# Fitting a nanobody to a bacterial DUF1841 protein

How does a binder grip a surface where oily side chains sit among charged ones? It must cover the nonpolar atoms while leaving each charge a partner or access to water. That is the problem posed by this site on a bacterial DUF1841 domain-containing protein.

Target sequence: MKVNENLRNAIFEVIDNQINANDPVETAITLKRLMDEGYSEFEAKQFIGQALAVELFYVMKKKVPFNEARYIKNLKNLPKEPAET

Starting nanobody (VHH) sequence: QVQLVESGGGLVQPGGSLRLSCAASGFTTGDGYDINMGWFRQAPGQGLEAVAAISEDEDDDYYADSVKGRFTISRDNSKNTLYLQMNSLRAEDTAVYYCAAALISPGDGSPKKFYWGQGTLVTVSS

Predicted structure:
């Protein structure tokens, strides 16, 4: 999924807010896991951002709420490309 | 290139009203894609919330439960402008509001591109 710079910046802010609130807890767990696997913090946030972007896309395309269960599933599978189903 | 520029944010008392505008430029309607537009918001230290979205033909819209009955999304395709009328504002509506646009392909169901403005701050405080 291609995003412009404003969307990437907004996504990184959302990720930071999730980590600071520890909600969902899976975001901080995933960030630490990806960094332990050898990714930089920036790279790990880019991977997490791909999972978040799937949910933002579905809100705009399907006019449906953010699907937290799918988001968490995709977080656990990173760096594998997020599933859209 | 596509640009989205939000305006109309500011400081307002609880129960007040604001109208946000989003001027869109740099994309061409009629290329076989629908251009859906919407508003997202983010309060300091909070997650991103989808507020409202509207289809290009204006027949299909979405509102978050938290804003139903108080906010109205609309668009003027002749001016390429998206609006959000916010009434009965509450302190919890305080956030940066972002305009977003998605080009939707009917064939594969995925957007080709997803654009996002830089945001406009709305503060609801007595």

All structures and outcomes here come from computation, not measurement. Numbering is sequential along each chain and follows no antibody scheme. Mutated residues always belong to the nanobody, whose binding loops are CDR1, CDR2 and CDR3. The starting design, which has no reliably modelled position on the target, is the first running best.

## Phe114→His

What happens when Phe114 in CDR3, with no known contacts, becomes a more polar histidine?

The mutation is expected to reduce affinity and is dropped. Neither design docks reliably, so contacts cannot explain why.

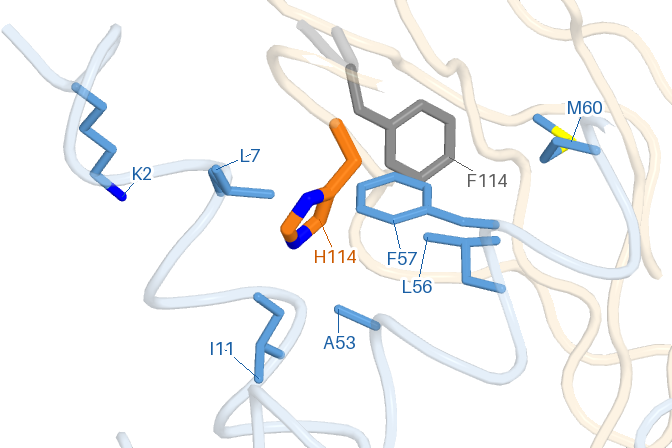
Phe114→His, with the old side chain gray, the new one orange and target residues, including Leu7, Phe57 and Met60, blue. The close-ups each come from a single predicted structure, whose polar contacts are dashed; some don't hold up in repeat predictions, and the text doesn't count them.

## Gly109→Lys/Pro111→Met

What if CDR3 trades a flexible glycine and a rigid proline, neither with known contacts, for long side chains?

The pair brings a predicted loss and is discarded. The binder's placement stays uncertain, leaving the cause unknown.

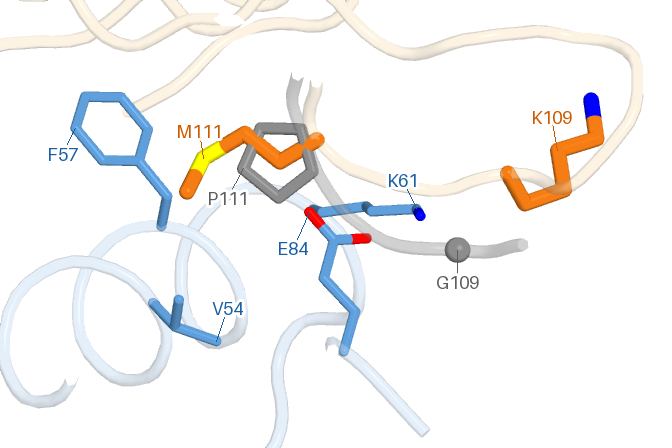
Gly109→Lys/Pro111→Met near target Phe57, Lys61 and Glu84, with the old binder overlaid on the new pose.

## Asp108→Arg

Does reversing the charge of CDR3's Asp108, also without known contacts, matter?

It gives a large predicted gain, and Arg108 joins the running best. The nanobody now takes a defined position, with CDR3 against the target's N-terminal segment and the helix bearing Phe57 and Met60. Arg108 itself makes no lasting contact, so its effect is presumably indirect.

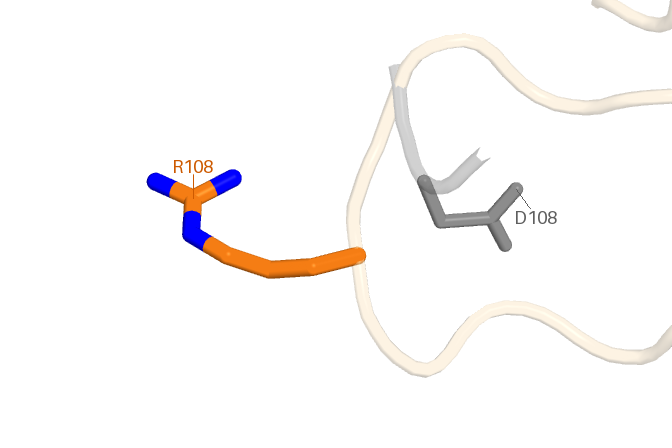
Asp108→Arg, with no target residue close enough to draw.

## Tyr62→Gln/Tyr115→Ser

Tyr62 in CDR2 rests against target Val59 and Lys63, and Tyr115 in CDR3 against Asn4. How do smaller polar residues compare?

They make a far poorer predicted binder with no dependable placement, and the running best stands. Lost ring packing is a plausible cause, at either position or both.

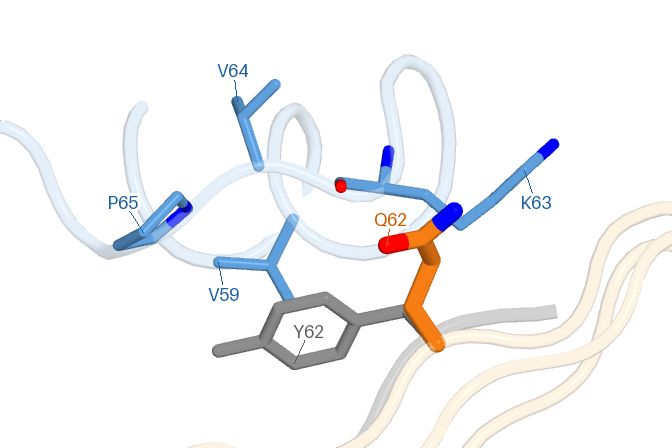
Tyr62→Gln overlaid on the earlier pose, near target Val59, Lys63 and Pro65.

## Gly38→Thr/Tyr115→Phe

What if Gly38 in CDR1, which grazes target Met60, grows a side chain while Tyr115, against target Asn4, sheds its hydroxyl?

Predicted affinity falls sharply, the docking becomes uncertain, and neither mutation is kept. Threonine may crowd Met60, or the hydroxyl may matter; this trial cannot say which.

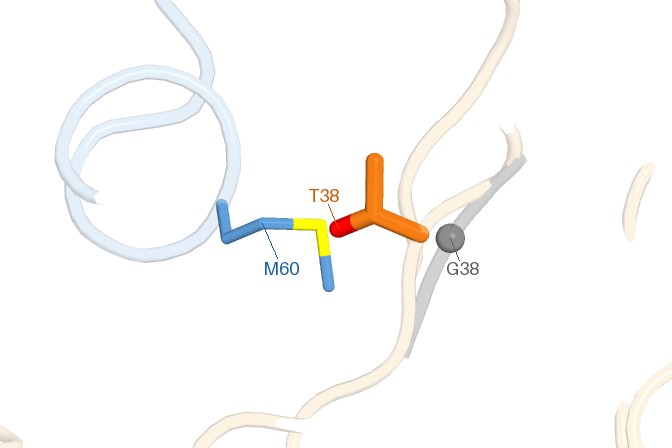
Gly38→Thr overlaid on the earlier pose, beside target Met60.

## Lys113→Asp/Tyr115→Ser

Lys113 in CDR3 brushes target Lys2 and Phe57. What follows from making it acidic while serine replaces Tyr115 beside target Asn4?

A large predicted loss follows, and the pair is dropped. No clear binding mode remains. Both variants containing Ser115 fare badly, though neither isolates it.

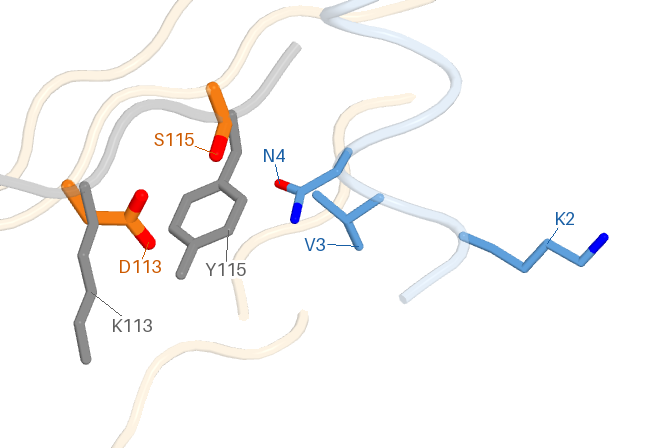
Lys113→Asp/Tyr115→Ser near target Lys2, Val3 and Asn4.

## Asn36→Ile/Ala100→Asp

Asn36 in CDR1 hydrogen-bonds to the backbone of target Met60, while Ala100 in CDR3 nestles against that methionine. What if their polarities are swapped?

This is expected to reduce affinity greatly and is not adopted. The complex loses definition, perhaps because isoleucine's side chain cannot hydrogen-bond, or because aspartate puts a charge against nonpolar surface.

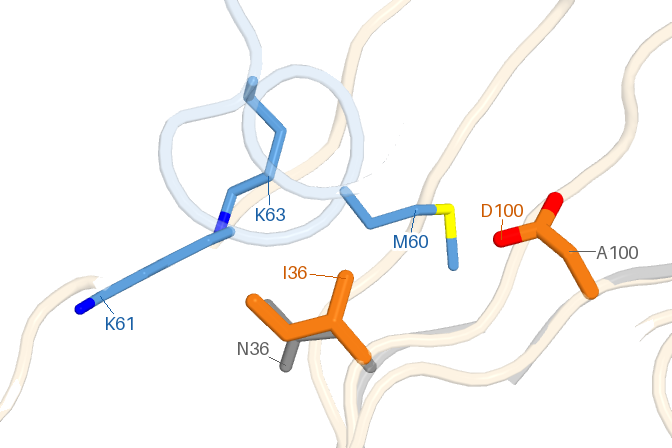
Asn36→Ile/Ala100→Asp overlaid on the earlier pose, near target Met60, Lys61 and Lys63.

## Lys113→Phe

How does an aromatic ring fare in place of Lys113, which lightly touches target Lys2 and Phe57?

In this background it gives a far poorer predicted binder, so lysine stays. The variant cannot be placed reliably, an effect those faint contacts do not explain.

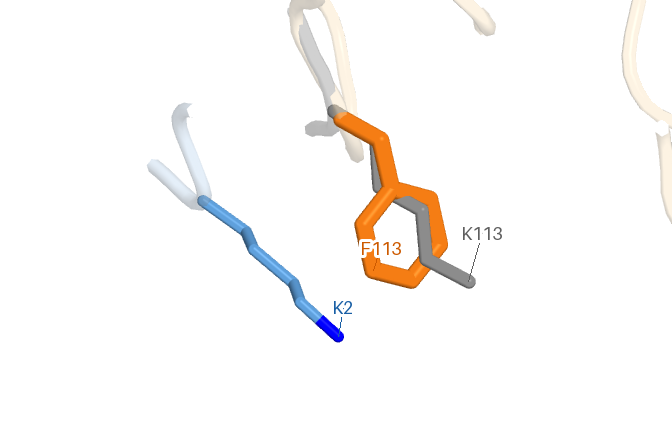
Lys113→Phe overlaid on the earlier pose, beside target Lys2.

## Ser55→Ala/Phe114→Tyr

Ser55 in CDR2 skims target Lys63. Phe114 sits among target Met1, Leu7, Leu56, Phe57 and Met60, its backbone hydrogen-bonded to that of Lys2. What if the first loses a hydroxyl and the second gains one?

The predicted loss is large, and the running best is unchanged. No trustworthy pose emerges. Burying a hydroxyl in that oily pocket is probably costly, although Ala55 may contribute.

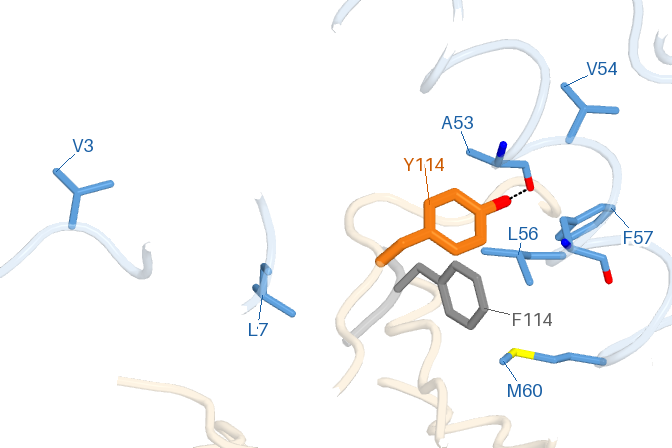
Phe114→Tyr among target Leu7, Leu56, Phe57 and Met60.

## Lys112→Arg/Phe114→Val

Lys112 in CDR3 lies against target Met1, Phe57 and Glu84, forms a salt bridge with Glu84 and pairs backbones with Lys2. How does arginine fare there, with valine replacing Phe114 in the pocket?

Together they are expected to reduce affinity steeply and are set aside. Docking is unresolved. Valine may underfill the pocket, but arginine could also be responsible.

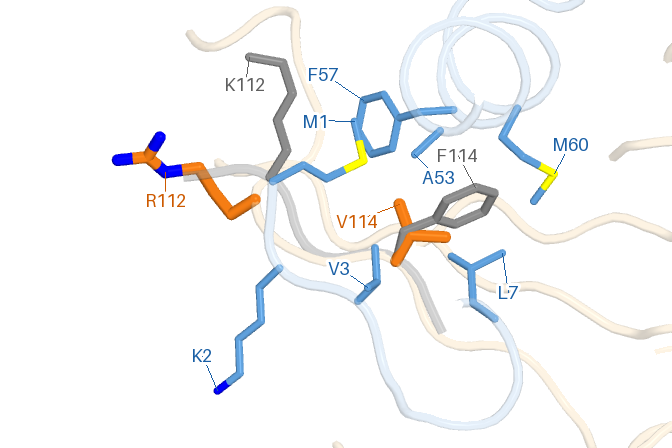
Lys112→Arg/Phe114→Val overlaid on the earlier pose, near target Met1, Phe57 and Met60.

## Tyr115→His

Can histidine take over from Tyr115 against target Asn4?

The mutation causes a large predicted loss, so tyrosine remains. Without a settled pose there are no new contacts to inspect, but the result suggests that a smaller ring cannot reproduce tyrosine's fit.

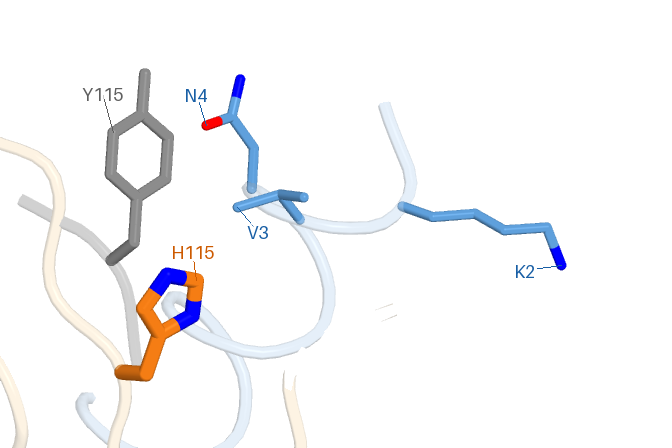
Tyr115→His near target Lys2, Val3 and Asn4.

## Ser55→Glu/Phe114→Asp

What do acids do in place of Ser55, at the edge of target Lys63, and Phe114, in the nonpolar pocket?

They yield a much poorer predicted binder that docks unconvincingly and is discarded. Stripping water from Asp114 to bury it would likely be expensive, though its effect is not separated from that of Glu55.

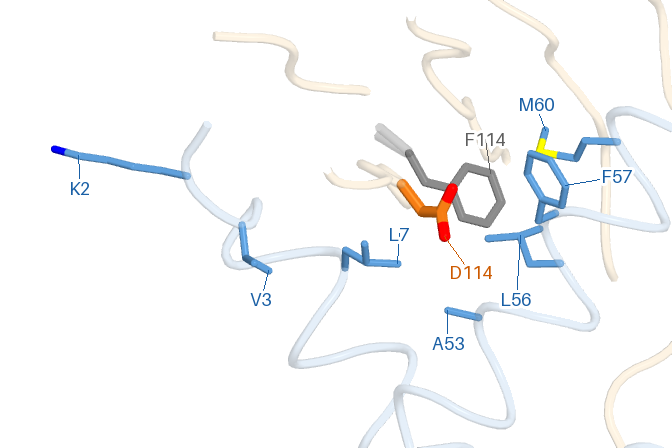
Phe114→Asp among target Leu7, Leu56, Phe57 and Met60.

## Tyr62→Asp/Phe114→Gln

What if aspartate replaces Tyr62 against target Val59 and Lys63, while neutral glutamine replaces Phe114 in the pocket?

Expected affinity drops steeply, and both mutations are left behind. The binder has no secure position, plausibly because two nonpolar contact areas lose their aromatic partners at once.

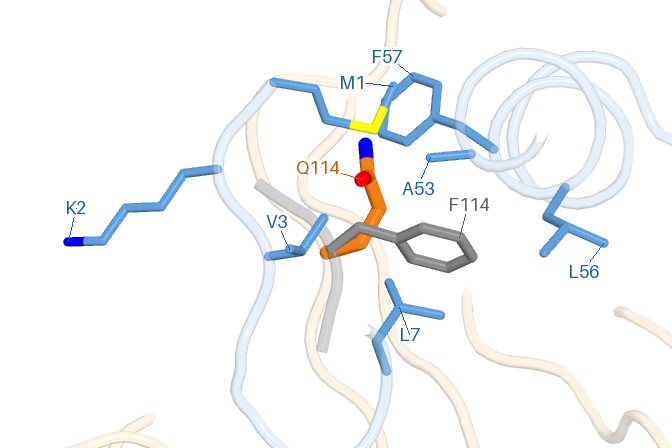
Phe114→Gln overlaid on the earlier pose, near target Met1, Leu7 and Phe57.

## Lys112→Arg

How does arginine alone compare with Lys112, which lies along target Met1 and Phe57 and bridges to Glu84?

It brings a large predicted loss and is not retained. The pose becomes doubtful although the charge is preserved, suggesting that lysine's slender shape matters.

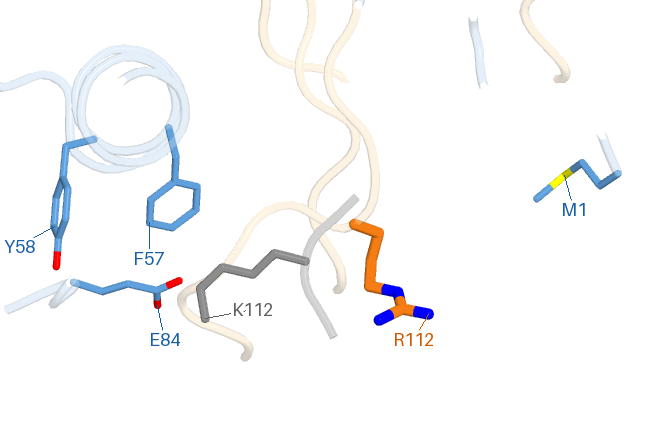
Lys112→Arg near target Met1, Phe57, Tyr58 and Glu84.

## Asp61→Thr

Asp61 in CDR2 only just reaches target Lys63. What does removing its charge do?

Predicted binding is about the same, and the running best stays. Threonine makes the same glancing contact, so the charge seems to contribute little.

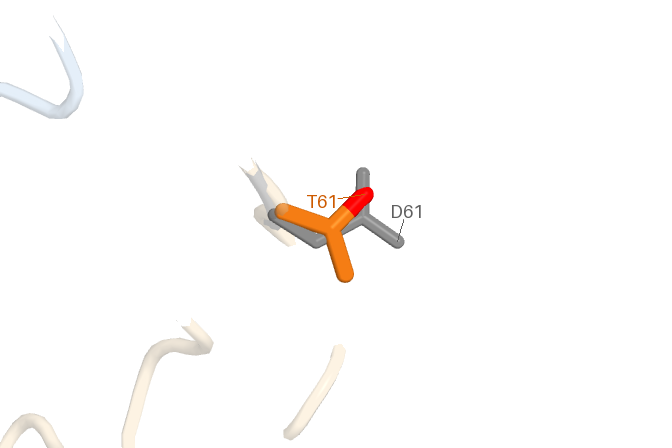
Asp61→Thr, with no target residue near enough to show.

## Asp34→Glu/Asp61→Thr

What if that mutation near target Lys63 accompanies a longer acid at CDR1's Asp34, which has no persistent target contact?

The pair is expected to enhance affinity, and both join Arg108 in the running best. Glu34 still has no steady partner, and Thr61 still grazes Lys63. Elsewhere, binder Tyr62 gains contact with target Pro65, while binder Lys112 stops packing against target Glu84. Since Thr61 alone changes little, Glu34 probably matters, but its contacts do not reveal how.

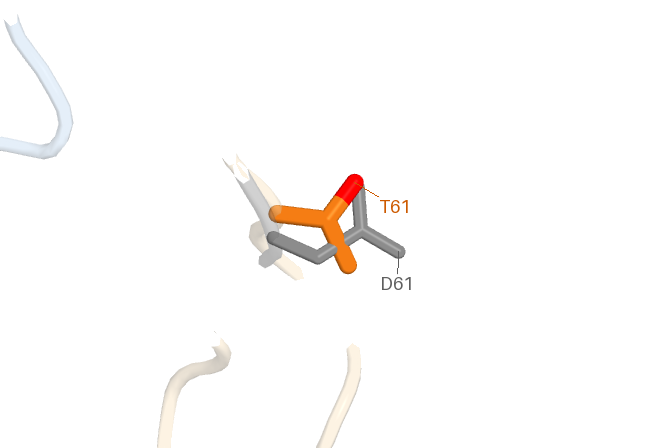
Asp61→Thr in the double mutant, with no target residue close enough to draw.

## Ile104→Thr/Lys113→Phe

Ile104 in CDR3 leans on target Phe57 and Lys61, and Lys113 brushes target Lys2 and Phe57. How do threonine and phenylalanine compare?

They make a better predicted binder, which becomes the running best. Thr104 keeps both neighbours, and Phe113 settles against target Lys2. Binder Glu34 gains a salt bridge with target Lys61. Binder Asn36 now packs against target Met60 and hydrogen-bonds to Lys63 instead of the Met60 backbone, while binder Asp60 loses its salt bridge to Lys63.

Phe113 fares badly in its earlier trial, so its effect apparently depends on Thr104 or the other retained mutations. Neither new mutation can claim the gain alone.

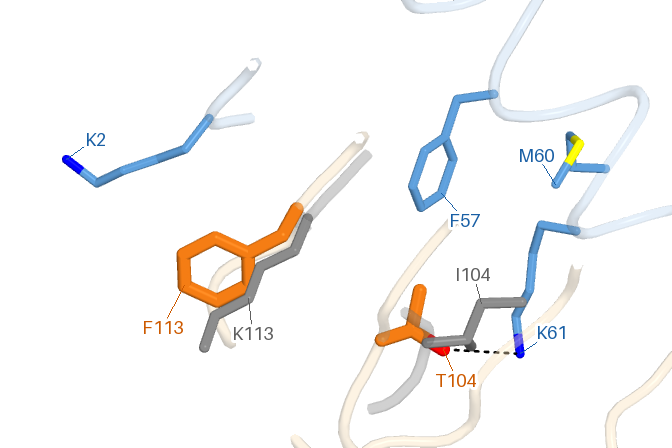
Ile104→Thr/Lys113→Phe near target Lys2, Phe57, Met60 and Lys61.

## Lys112→Arg beside Phe113

Lys112 still touches target Met1 and Phe57 and bridges to Glu84. What does arginine do in this setting?

It is expected to reduce affinity greatly, so lysine is kept. Arg112 holds the backbone hydrogen bond to target Lys2 but loses the packing and salt bridge, and binder Pro111 now meets Met1 and Phe57. Arginine's broad, flat tip probably fits poorly where lysine can both pack and pair its charge.

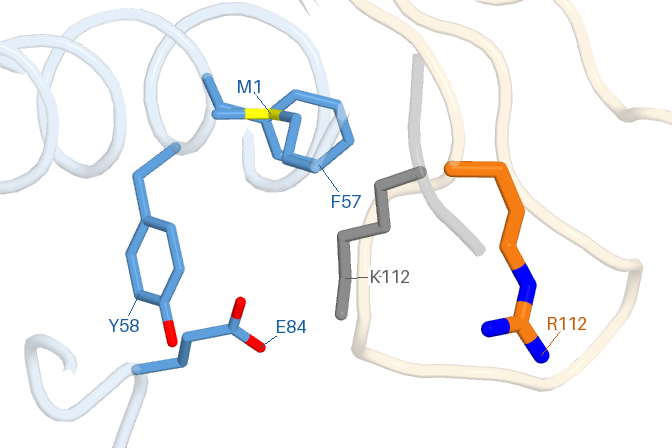
Lys112→Arg with target Met1, Phe57, Tyr58 and Glu84.

## Asp34→Glu/Asp61→Thr/Ile104→Thr/Asp108→Arg/Lys113→Phe

Which design comes out best overall?

The one carrying these five mutations is a far better predicted binder than the start, with a confidently modelled interface.

Final sequence: QVQLVESGGGLVQPGGSLRLSCAASGFTTGDGYEINMGWFRQAPGQGLEAVAAISEDEDDTYYADSVKGRFTISRDNSKNTLYLQMNSLRAEDTAVYYCAAALTSPGRGSPKFFYWGQGTLVTVSS

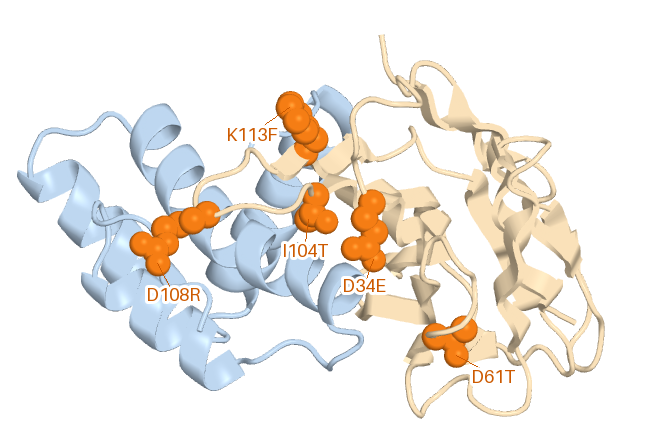
The final complex, with the target pale blue, the binder pale orange and the mutated side chains as orange spheres.

What does this target want from a binder?

The predictions favor a CDR3 whose residues 112, 114 and neighbouring framework Trp116 hydrogen-bond through their backbones to the target's N-terminal segment. They favor phenylalanine at 114 for the oily pocket, lysine at 112 to combine packing with a bridge to target Glu84, and tyrosine at 115 against target Asn4.

Around target Met60, the favored design keeps small Gly38 and Ala100 and hydrogen-bonding Asn36. Its aromatic Tyr62 covers target Val59, framework Phe40 and Leu48 meet target Leu56, and Glu34 pairs with target Lys61. Arg108 is favored despite lacking a steady contact.

The predictions argue against arginine at 112 and histidine at 115 and, mostly through paired mutations, against smaller or more polar residues at 62 and 114 or a charge at 100. Phenylalanine at 113 is supported only alongside the other retained mutations.